# Shaping an antibody against the protein component of ribonuclease P

A lone histidine, flanked by glutamines, marks this largely helical site on the ribonuclease P protein component from Pseudomonadota. The binder is an antibody Fv. Every structure and binding outcome here is calculated by a computer model, not measured.

Target sequence: MNQASDAVEGFGFSKAKHLVKTDEISSVFSFNNRFSSEHFQVLAKPGKHEFARMAVIVSKKTARLASTRNYIKRVAREIFRLQQHQLAGLDMVIRIRRSFSSAEYPGIEQELLTQLERASQKFTRPQVQEVS

Starting binder: VH: QVQLQESGPGLVAPSQSLSITCTVSGFPLTFNSVNWVRQPPGKGLEWLGMIAPRGKTAYNSALKSRLSISKDNSKSQVFLKMNSLHTDDTARYYCARLGLSILNYWGQGTTVTVSS VL: DIVLTQSPASLSASVGETVTITCRASGNRMSVRAWYQQKQGKSPQLLVYYLGIRYDGVPSRFSGSGSGTQYSLKINSLQPDDFGSYYCQHQKRSLTFGGGTKLEIK

Co-folded model of the target and the binder:
Amino acid sequence: MNQASDAVEGFGFSKAKHLVKTDEISSVFSFNNRFSSEHFQVLAKPGKHEFARMAVIVSKKTARLASTRNYIKRVAREIFRLQQHQLAGLDMVIRIRRSFSSAEYPGIEQELLTQLERASQKFTRPQVQEVS
Amino acid sequence: QVQLQESGPGLVAPSQSLSITCTVSGFPLTFNSVNWVRQPPGKGLEWLGMIAPRGKTAYNSALKSRLSISKDNSKSQVFLKMNSLHTDDTARYYCARLGLSILNYWGQGTTVTVSS
Amino acid sequence: DIVLTQSPASLSASVGETVTITCRASGNRMSVRAWYQQKQGKSPQLLVYYLGIRYDGVPSRFSGSGSGTQYSLKINSLQPDDFGSYYCQHQKRSLTFGGGTKLEIK
């Protein structure tokens, strides 16, 4: 994987783009804009930043081995990172419902993209302009 | 409700510059990427470039030196500029809204002919 | 550079026939994101995307499938309105279209 070329073209994923604060993650869940699939639950709300932010949540119940959880987080972050400019302004949570392996990657990628698209539609759709 | 409409010059001389405006309605440019695609007569689709919600651009590497994409969020307009035109740049030019990796809304396109 | 190879480049078929158009990606990590339909003189329209999800209003006779580097669009029971050109598409940083398949009435 050539991560240097991604950073050169503005596809880097700095630490500031991670949701880490418990209250911010809780805020995404409370917003209740969520979509589920076999391996993922994706939630989204408008964030306070101009860039997209995300957290990946995977429990020991879902994936017992730390190496497996780290792999899953890396995959979810990589997929999100490549979409980050289209998702600008959103705070998103990707909760892992079922473990997966590298052999499943193409299906996993399209599954997650589907849920990311669904979760973002509320904010990319037409806005009704109020007459003052 | 979502609409994209291209407006261009129609006929342009070689070596001159092309400017096309994409006017959008039904979605905010602050949350949506817009792409430019062209199609020469009788040929396939060629992606030219895009502009993301926050203004980041990406271009077709073969054409990058001649292309510039910009926008005005408040006017709901996206602009394509192409310099140093050749007759091979004769094509129908489209703007399209980009979802996550998919072009889900397209304009009607505008034909640009590059001829003396 | 990543290439999408569509086949066939052109195809003649009759109303009522079933046809299959294929799209092959040159790279291991490349998947077809979408198929577009372009009728004569019209703009391209999103037809099928991701793992074969049909866009709103697309009839069930259109189906997409594939995995890895090999993807297909199947059109059952062709209708007169189905004739035109079909393009597959991928995106990583840039967008890439296949070369197109022209579907003509026999």

H: and L: mark the binder's heavy and light chains, and residues without a prefix belong to the target. Numbering is sequential along each chain. Each design is made from, and compared with, the best design so far.

## Design 1

What effect do L:Ser31Asn and L:Tyr50Leu have on predicted affinity?

Result: It falls sharply, and the model cannot place the binder reliably. L:Ser31 in CDR-L1 only grazes Glu109 and Gln110, whereas L:Tyr50 in CDR-L2 lies against Gln110, Leu113 and Thr114. Leucine may cover this helix less well than a broad ring, though either replacement could be responsible. Both are dropped.

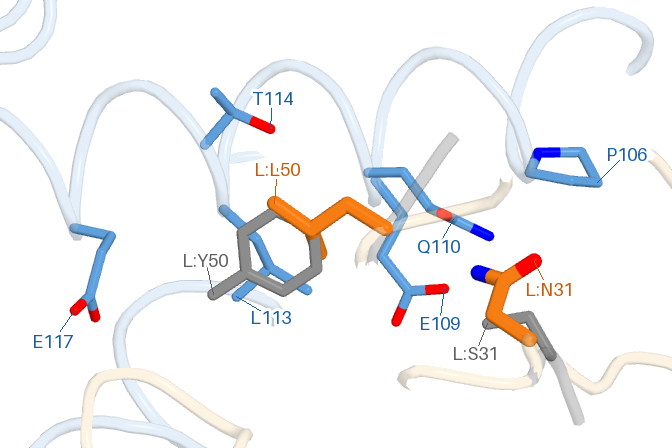
L:Tyr50Leu and L:Ser31Asn are laid onto the earlier pose near Gln110, Leu113 and Thr114, with old side chains gray, new ones orange and target residues blue. Each close-up shows one of several predicted models, with close polar atoms joined by dashes; the text counts only contacts that most of the models share.

## Design 2

True or false: does H:Arg54Met strengthen predicted binding?

Result: False; it is essentially unchanged. In CDR-H2, arginine hydrogen-bonds to the Glu50 backbone and rests against Glu50 and Ala88. Methionine loses the bond, retains the packing and adds Phe51, so a long uncharged chain seems to serve equally well. It is not kept.

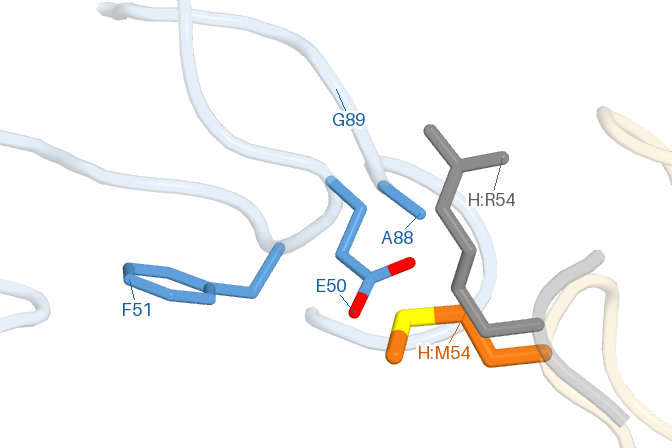
H:Arg54Met is shown with Glu50, Phe51 and Ala88.

## Design 3

Is the L:Arg93Ser variant predicted to bind more tightly or more loosely?

Result: Neither. This CDR-L3 arginine forms salt bridges with Asp6 and Glu9 and touches Phe11. Serine hydrogen-bonds to Glu9 and still meets Phe11, while small gains and losses occur elsewhere. The charge pairing appears dispensable, and the starting design stands.

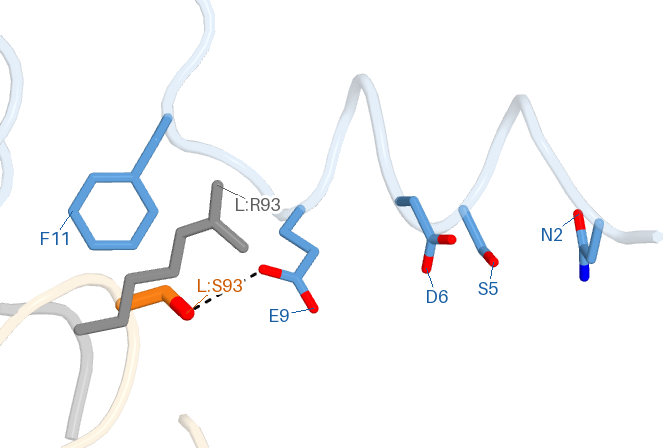
L:Arg93Ser is shown with Asp6, Glu9 and Phe11.

## Design 4

Does L:Lys92Phe reduce predicted affinity?

Result: No, it leaves it about where it is. Both side chains sit against Leu82 from CDR-L3. Lysine's hydrocarbon stem may already supply what a ring can offer there, and the replacement is set aside.

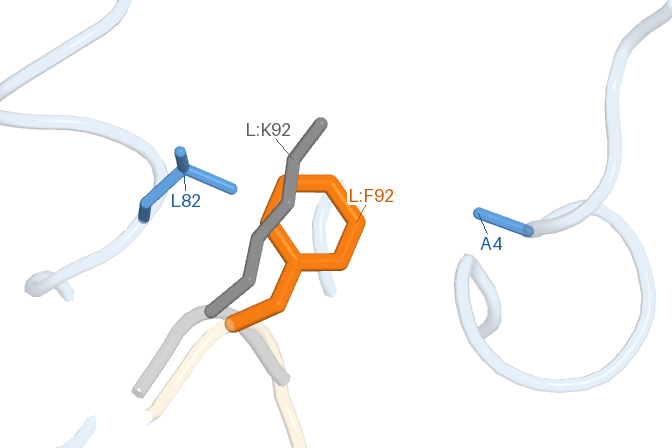
L:Lys92Phe is shown with Ala4 and Leu82.

## Design 5

How does L:Leu51Thr affect predicted affinity?

Result: It drops steeply, with no dependable pose. L:Leu51 in CDR-L2 leans on Gln110 and hydrogen-bonds to it through its own backbone. Threonine could make the same bond, so the contacts do not fully explain the loss; a polar side chain may unsettle the loop. Leucine stays.

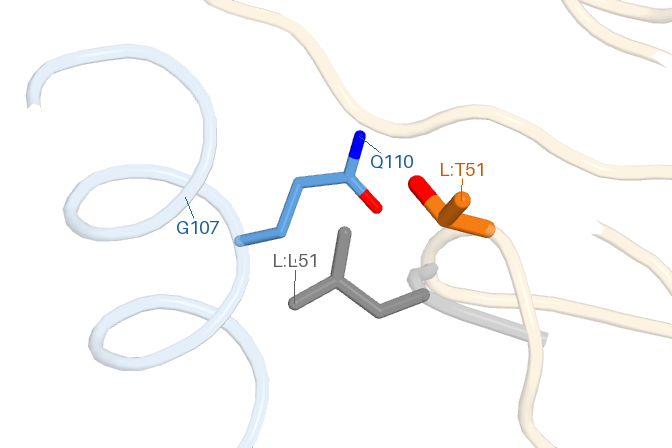
L:Leu51Thr is laid onto the earlier pose near Gly107 and Gln110.

## Design 6

True or false: do H:Arg54Lys, H:Leu100Gly and L:Ile53Thr strengthen predicted binding?

Result: False; it becomes far weaker, and the binder's position is uncertain. H:Leu100 in CDR-H3 nestles among Gln83, Leu87, Leu116 and Glu117, a partly hydrophobic patch that glycine cannot fill. That is the likeliest cause, since H:Arg54 tolerates methionine and L:Ile53 only brushes Thr114, but it is not tested alone. All three are discarded.

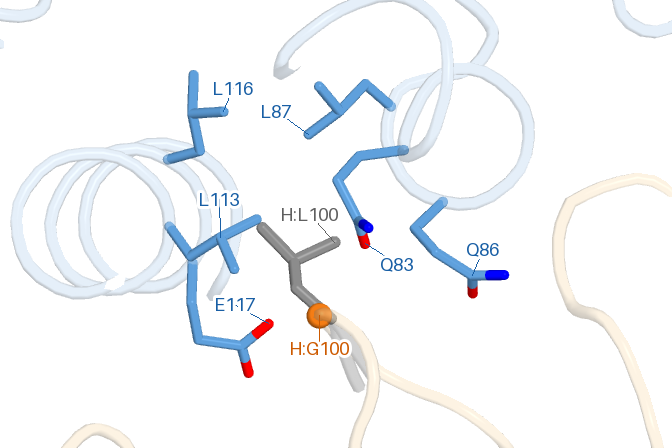
H:Leu100Gly is shown with Gln83, Leu87, Leu116 and Glu117.

## Design 7

With H:Ala52Met, H:Ser101Thr and L:Lys92Arg, is predicted binding tighter or looser?

Result: Tighter. In CDR-H2, methionine packs against His85, which alanine scarcely reaches. L:Arg92 trades lysine's contact with Leu82 for a salt bridge to Glu109. In CDR-H3, threonine loses serine's hydrogen bond to Gln83, but the pose shifts, L:Gln91 bonds to Gln83 instead, and H:Ile102 meets Glu117. No single replacement can take the credit, and all three carry forward.

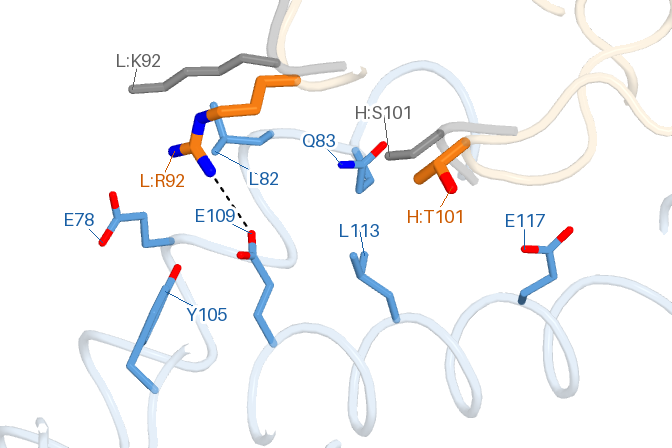
L:Lys92Arg and H:Ser101Thr are shown with Leu82, Gln83, Glu109 and Glu117.

## Design 8

Do H:Met52Asp, H:Asn104Gln and L:Tyr50Trp reduce predicted affinity?

Result: Yes, greatly, and no reliable pose emerges. Aspartate puts a short, charged group where methionine lies against His85. Tryptophan is bulkier than L:Tyr50 and lacks the hydroxyl suited to its present hydrogen bond with Glu117. Either could be costly, while H:Asn104 has no lasting target contact. None is kept.

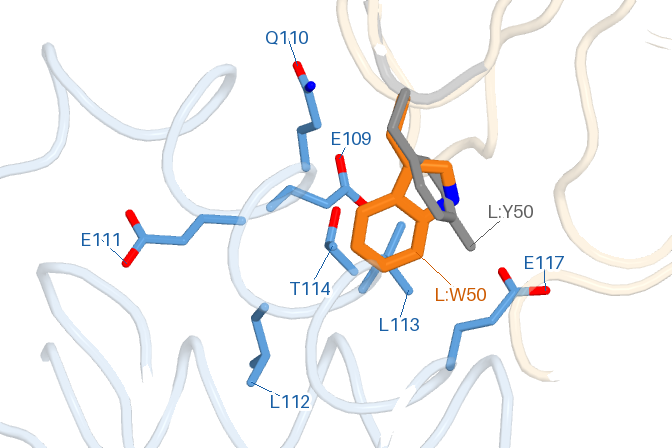
L:Tyr50Trp is laid onto the earlier pose near Leu113, Thr114 and Glu117.

## Design 9

What do H:Phe31Ile, H:Asn32Thr and H:Gly99Leu do to predicted affinity?

Result: It decreases. In CDR-H1, isoleucine touches Thr124 where phenylalanine met Phe123, and threonine loosens the contact asparagine had with Thr124. H:Leu99 packs against Glu117, but H:Leu100 loses its backbone bond to that residue and H:Ile102 loses touch with it. Despite new contacts with Gln86, the added bulk may disturb CDR-H3. The set is dropped.

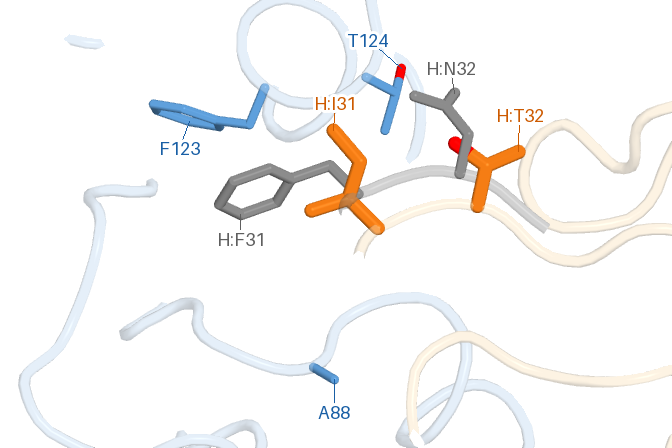
H:Phe31Ile and H:Asn32Thr are shown with Phe123 and Thr124.

## Design 10

True or false: does H:Asn32Lys strengthen predicted binding?

Result: True, it improves. Asparagine rests against Thr124, whereas lysine hydrogen-bonds to both the side chain and backbone of Ser120, plausibly thanks to its longer reach. The pose shifts, bringing H:Ser33 to Gln86, H:Phe31 to Pro126 and H:Pro53 to Ala88. Losses include the L:Arg33 salt bridge to Glu109 and the packing of L:Leu51 on Gln110. This becomes the best design so far.

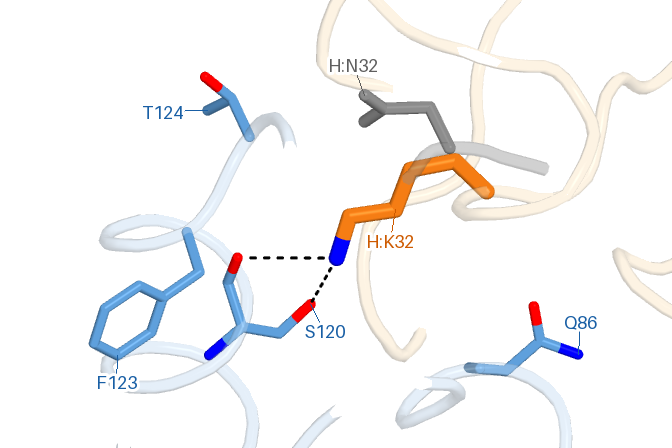
H:Asn32Lys is shown with Gln86, Ser120 and Thr124.

## Design 11

Do H:Arg97Ile and H:Gly99Gln make for tighter or looser predicted binding?

Result: Looser. In CDR-H3, isoleucine gives up arginine's faint contact with Thr124, and glutamine only skims Glu117, Ser120, Gln121 and Thr124. The binder moves, restoring the L:Arg33 salt bridge but breaking the bonds from H:Lys32 to Ser120. That loss may explain the decline, though either replacement could trigger it. Neither is kept.

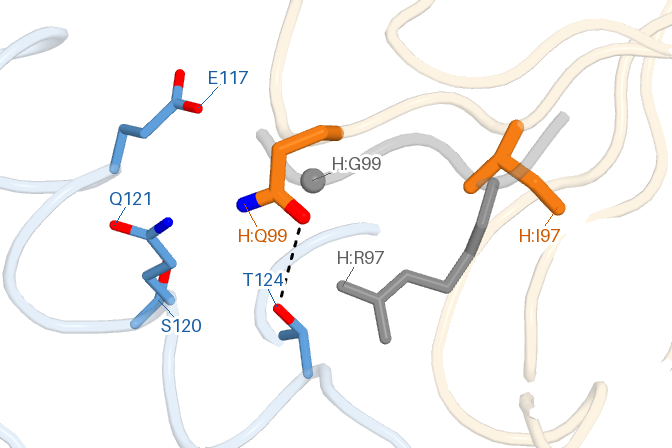
H:Gly99Gln and H:Arg97Ile are shown with Glu117, Ser120, Gln121 and Thr124.

## Design 12

Do H:Thr101Ser, H:Ile102Tyr and L:Tyr50Glu reduce predicted affinity?

Result: Yes, severely, leaving no trustworthy pose. All three original residues contact Glu117: H:Thr101 and L:Tyr50 by hydrogen bonds, H:Ile102 by packing. Glutamate removes the ring lying along the helix and brings a negative charge near Glu117. Repulsion is plausible, but the replacements cannot be judged separately, and all are discarded.

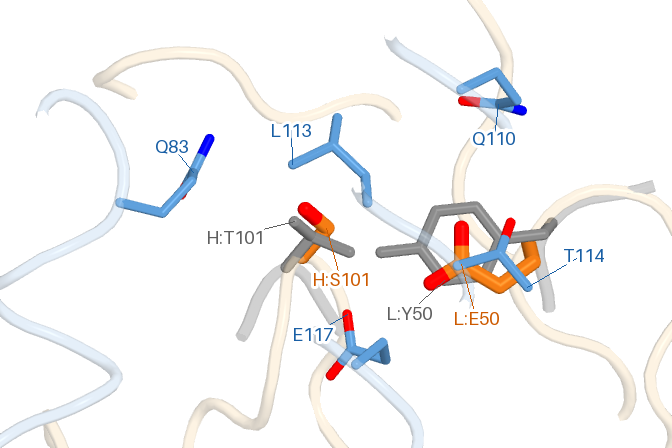
L:Tyr50Glu and H:Thr101Ser are laid onto the earlier pose near Leu113, Thr114 and Glu117.

## Design 13

What is the effect of L:Arg29Gly on predicted affinity?

Result: There is no discernible effect. CDR-L1 loses this arginine's salt bridge to Glu109, and packing is reshuffled around Gln110 and elsewhere. The bridge may be worth little, as is common for charge pairs exposed to water. Arginine stays.

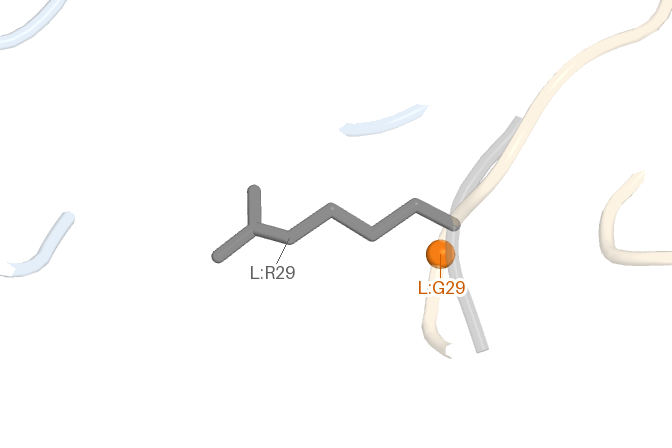
L:Arg29Gly is shown with the old binder laid onto the new pose and no target residue close enough to draw.

## Design 14

True or false: do H:Arg54Asn and H:Leu98Gln strengthen predicted binding?

Result: True, it increases. Asparagine gives up arginine's contact with Phe51 and only grazes His85. H:Gln98 in CDR-H3 sits against Gln86 as leucine does, and the L:Val32 backbone gains a hydrogen bond to Gln110. An amide may suit the polar Gln86 better, but the contacts offer no clear explanation. Both replacements carry forward.

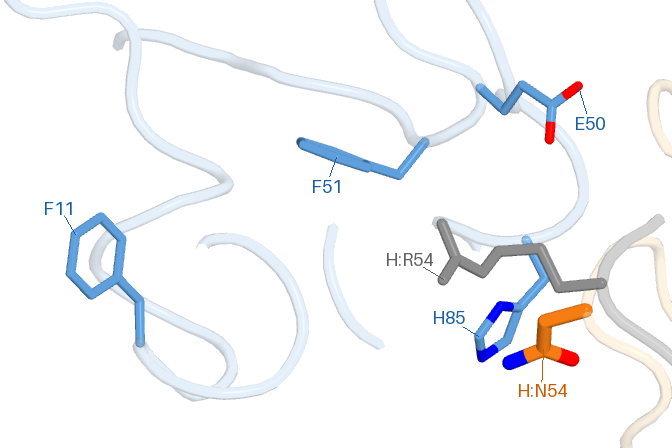
H:Arg54Asn is shown with Glu50, Phe51 and His85.

## Design 15

With H:Phe31Tyr, H:Lys56Gly and L:Ser94Gly, is predicted binding tighter or looser?

Result: Neither. Tyrosine retains phenylalanine's contact with Pro126 and adds Glu50, Ala88, Gly89 and Arg125. The other two positions have no persistent contact before or after. Either the wider packing adds little or the flexible glycines offset it. The set is not kept.

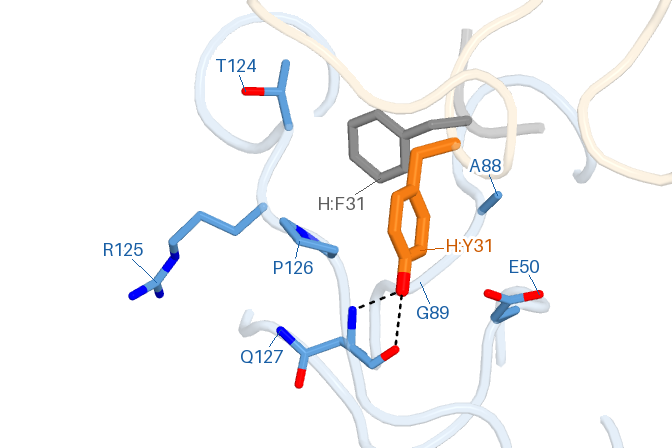
H:Phe31Tyr is shown with Glu50, Ala88, Arg125 and Pro126.

## Design 16

Does L:Leu51Val reduce predicted affinity?

Result: No, it stays about the same. By now L:Leu51 has no stable contact with the target, and valine makes none. Valine resembles threonine in shape, so its milder outcome than design 5 could reflect either its nonpolar character or the changed pose. Leucine stays.

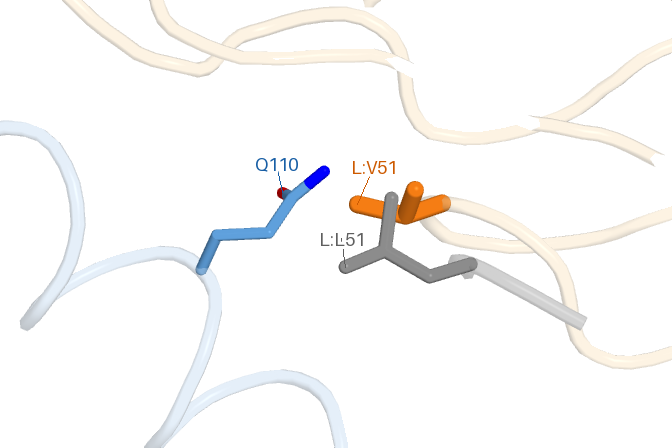
L:Leu51Val is shown with Gln110.

## The best design overall

Design 14 is the best, carrying H:Asn32Lys, H:Ala52Met, H:Arg54Asn, H:Leu98Gln, H:Ser101Thr and L:Lys92Arg. It is predicted to bind far better than the start, with a confidently modelled interface.

Final binder: VH: QVQLQESGPGLVAPSQSLSITCTVSGFPLTFKSVNWVRQPPGKGLEWLGMIMPNGKTAYNSALKSRLSISKDNSKSQVFLKMNSLHTDDTARYYCARQGLTILNYWGQGTTVTVSS VL: DIVLTQSPASLSASVGETVTITCRASGNRMSVRAWYQQKQGKSPQLLVYYLGIRYDGVPSRFSGSGSGTQYSLKINSLQPDDFGSYYCQHQRRSLTFGGGTKLEIK

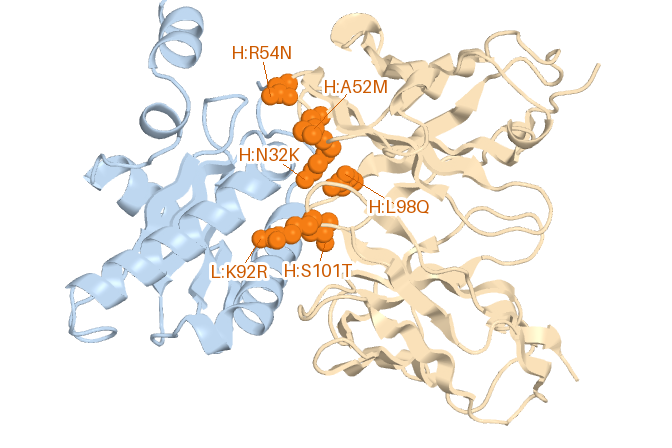
The final complex shows the target in pale blue, the binder in pale orange and the side chains that differ from the start as orange spheres.

## What does this target want from a binder?

The predictions favor a close fit along the helix bearing Leu113 and Glu117. Hydrophobic H:Leu100 fills the patch by Leu87 and Leu116, while L:Tyr50 offers the helix a ring and Glu117 a hydrogen bond. H:Thr101 and H:Ile102 also gather around Glu117.

Toward the edges, they favor a long hydrogen-bond donor, H:Lys32, at Ser120, the only gain traced to a single replacement. H:Met52 against His85, H:Arg92's light-chain counterpart position aside, and polar H:Gln98 beside Gln86 belong to favored combinations, as does positively charged L:Arg92 by Glu109.

The predictions discourage threonine at L:Leu51, at least in the starting pose. Designs that replace L:Tyr50, strip H:Leu100 to glycine or enlarge H:Gly99 also fare worse, though always alongside other replacements. The salt bridges from L:Arg29 and L:Arg93 appear optional, and extra contacts alone do not ensure better predicted binding.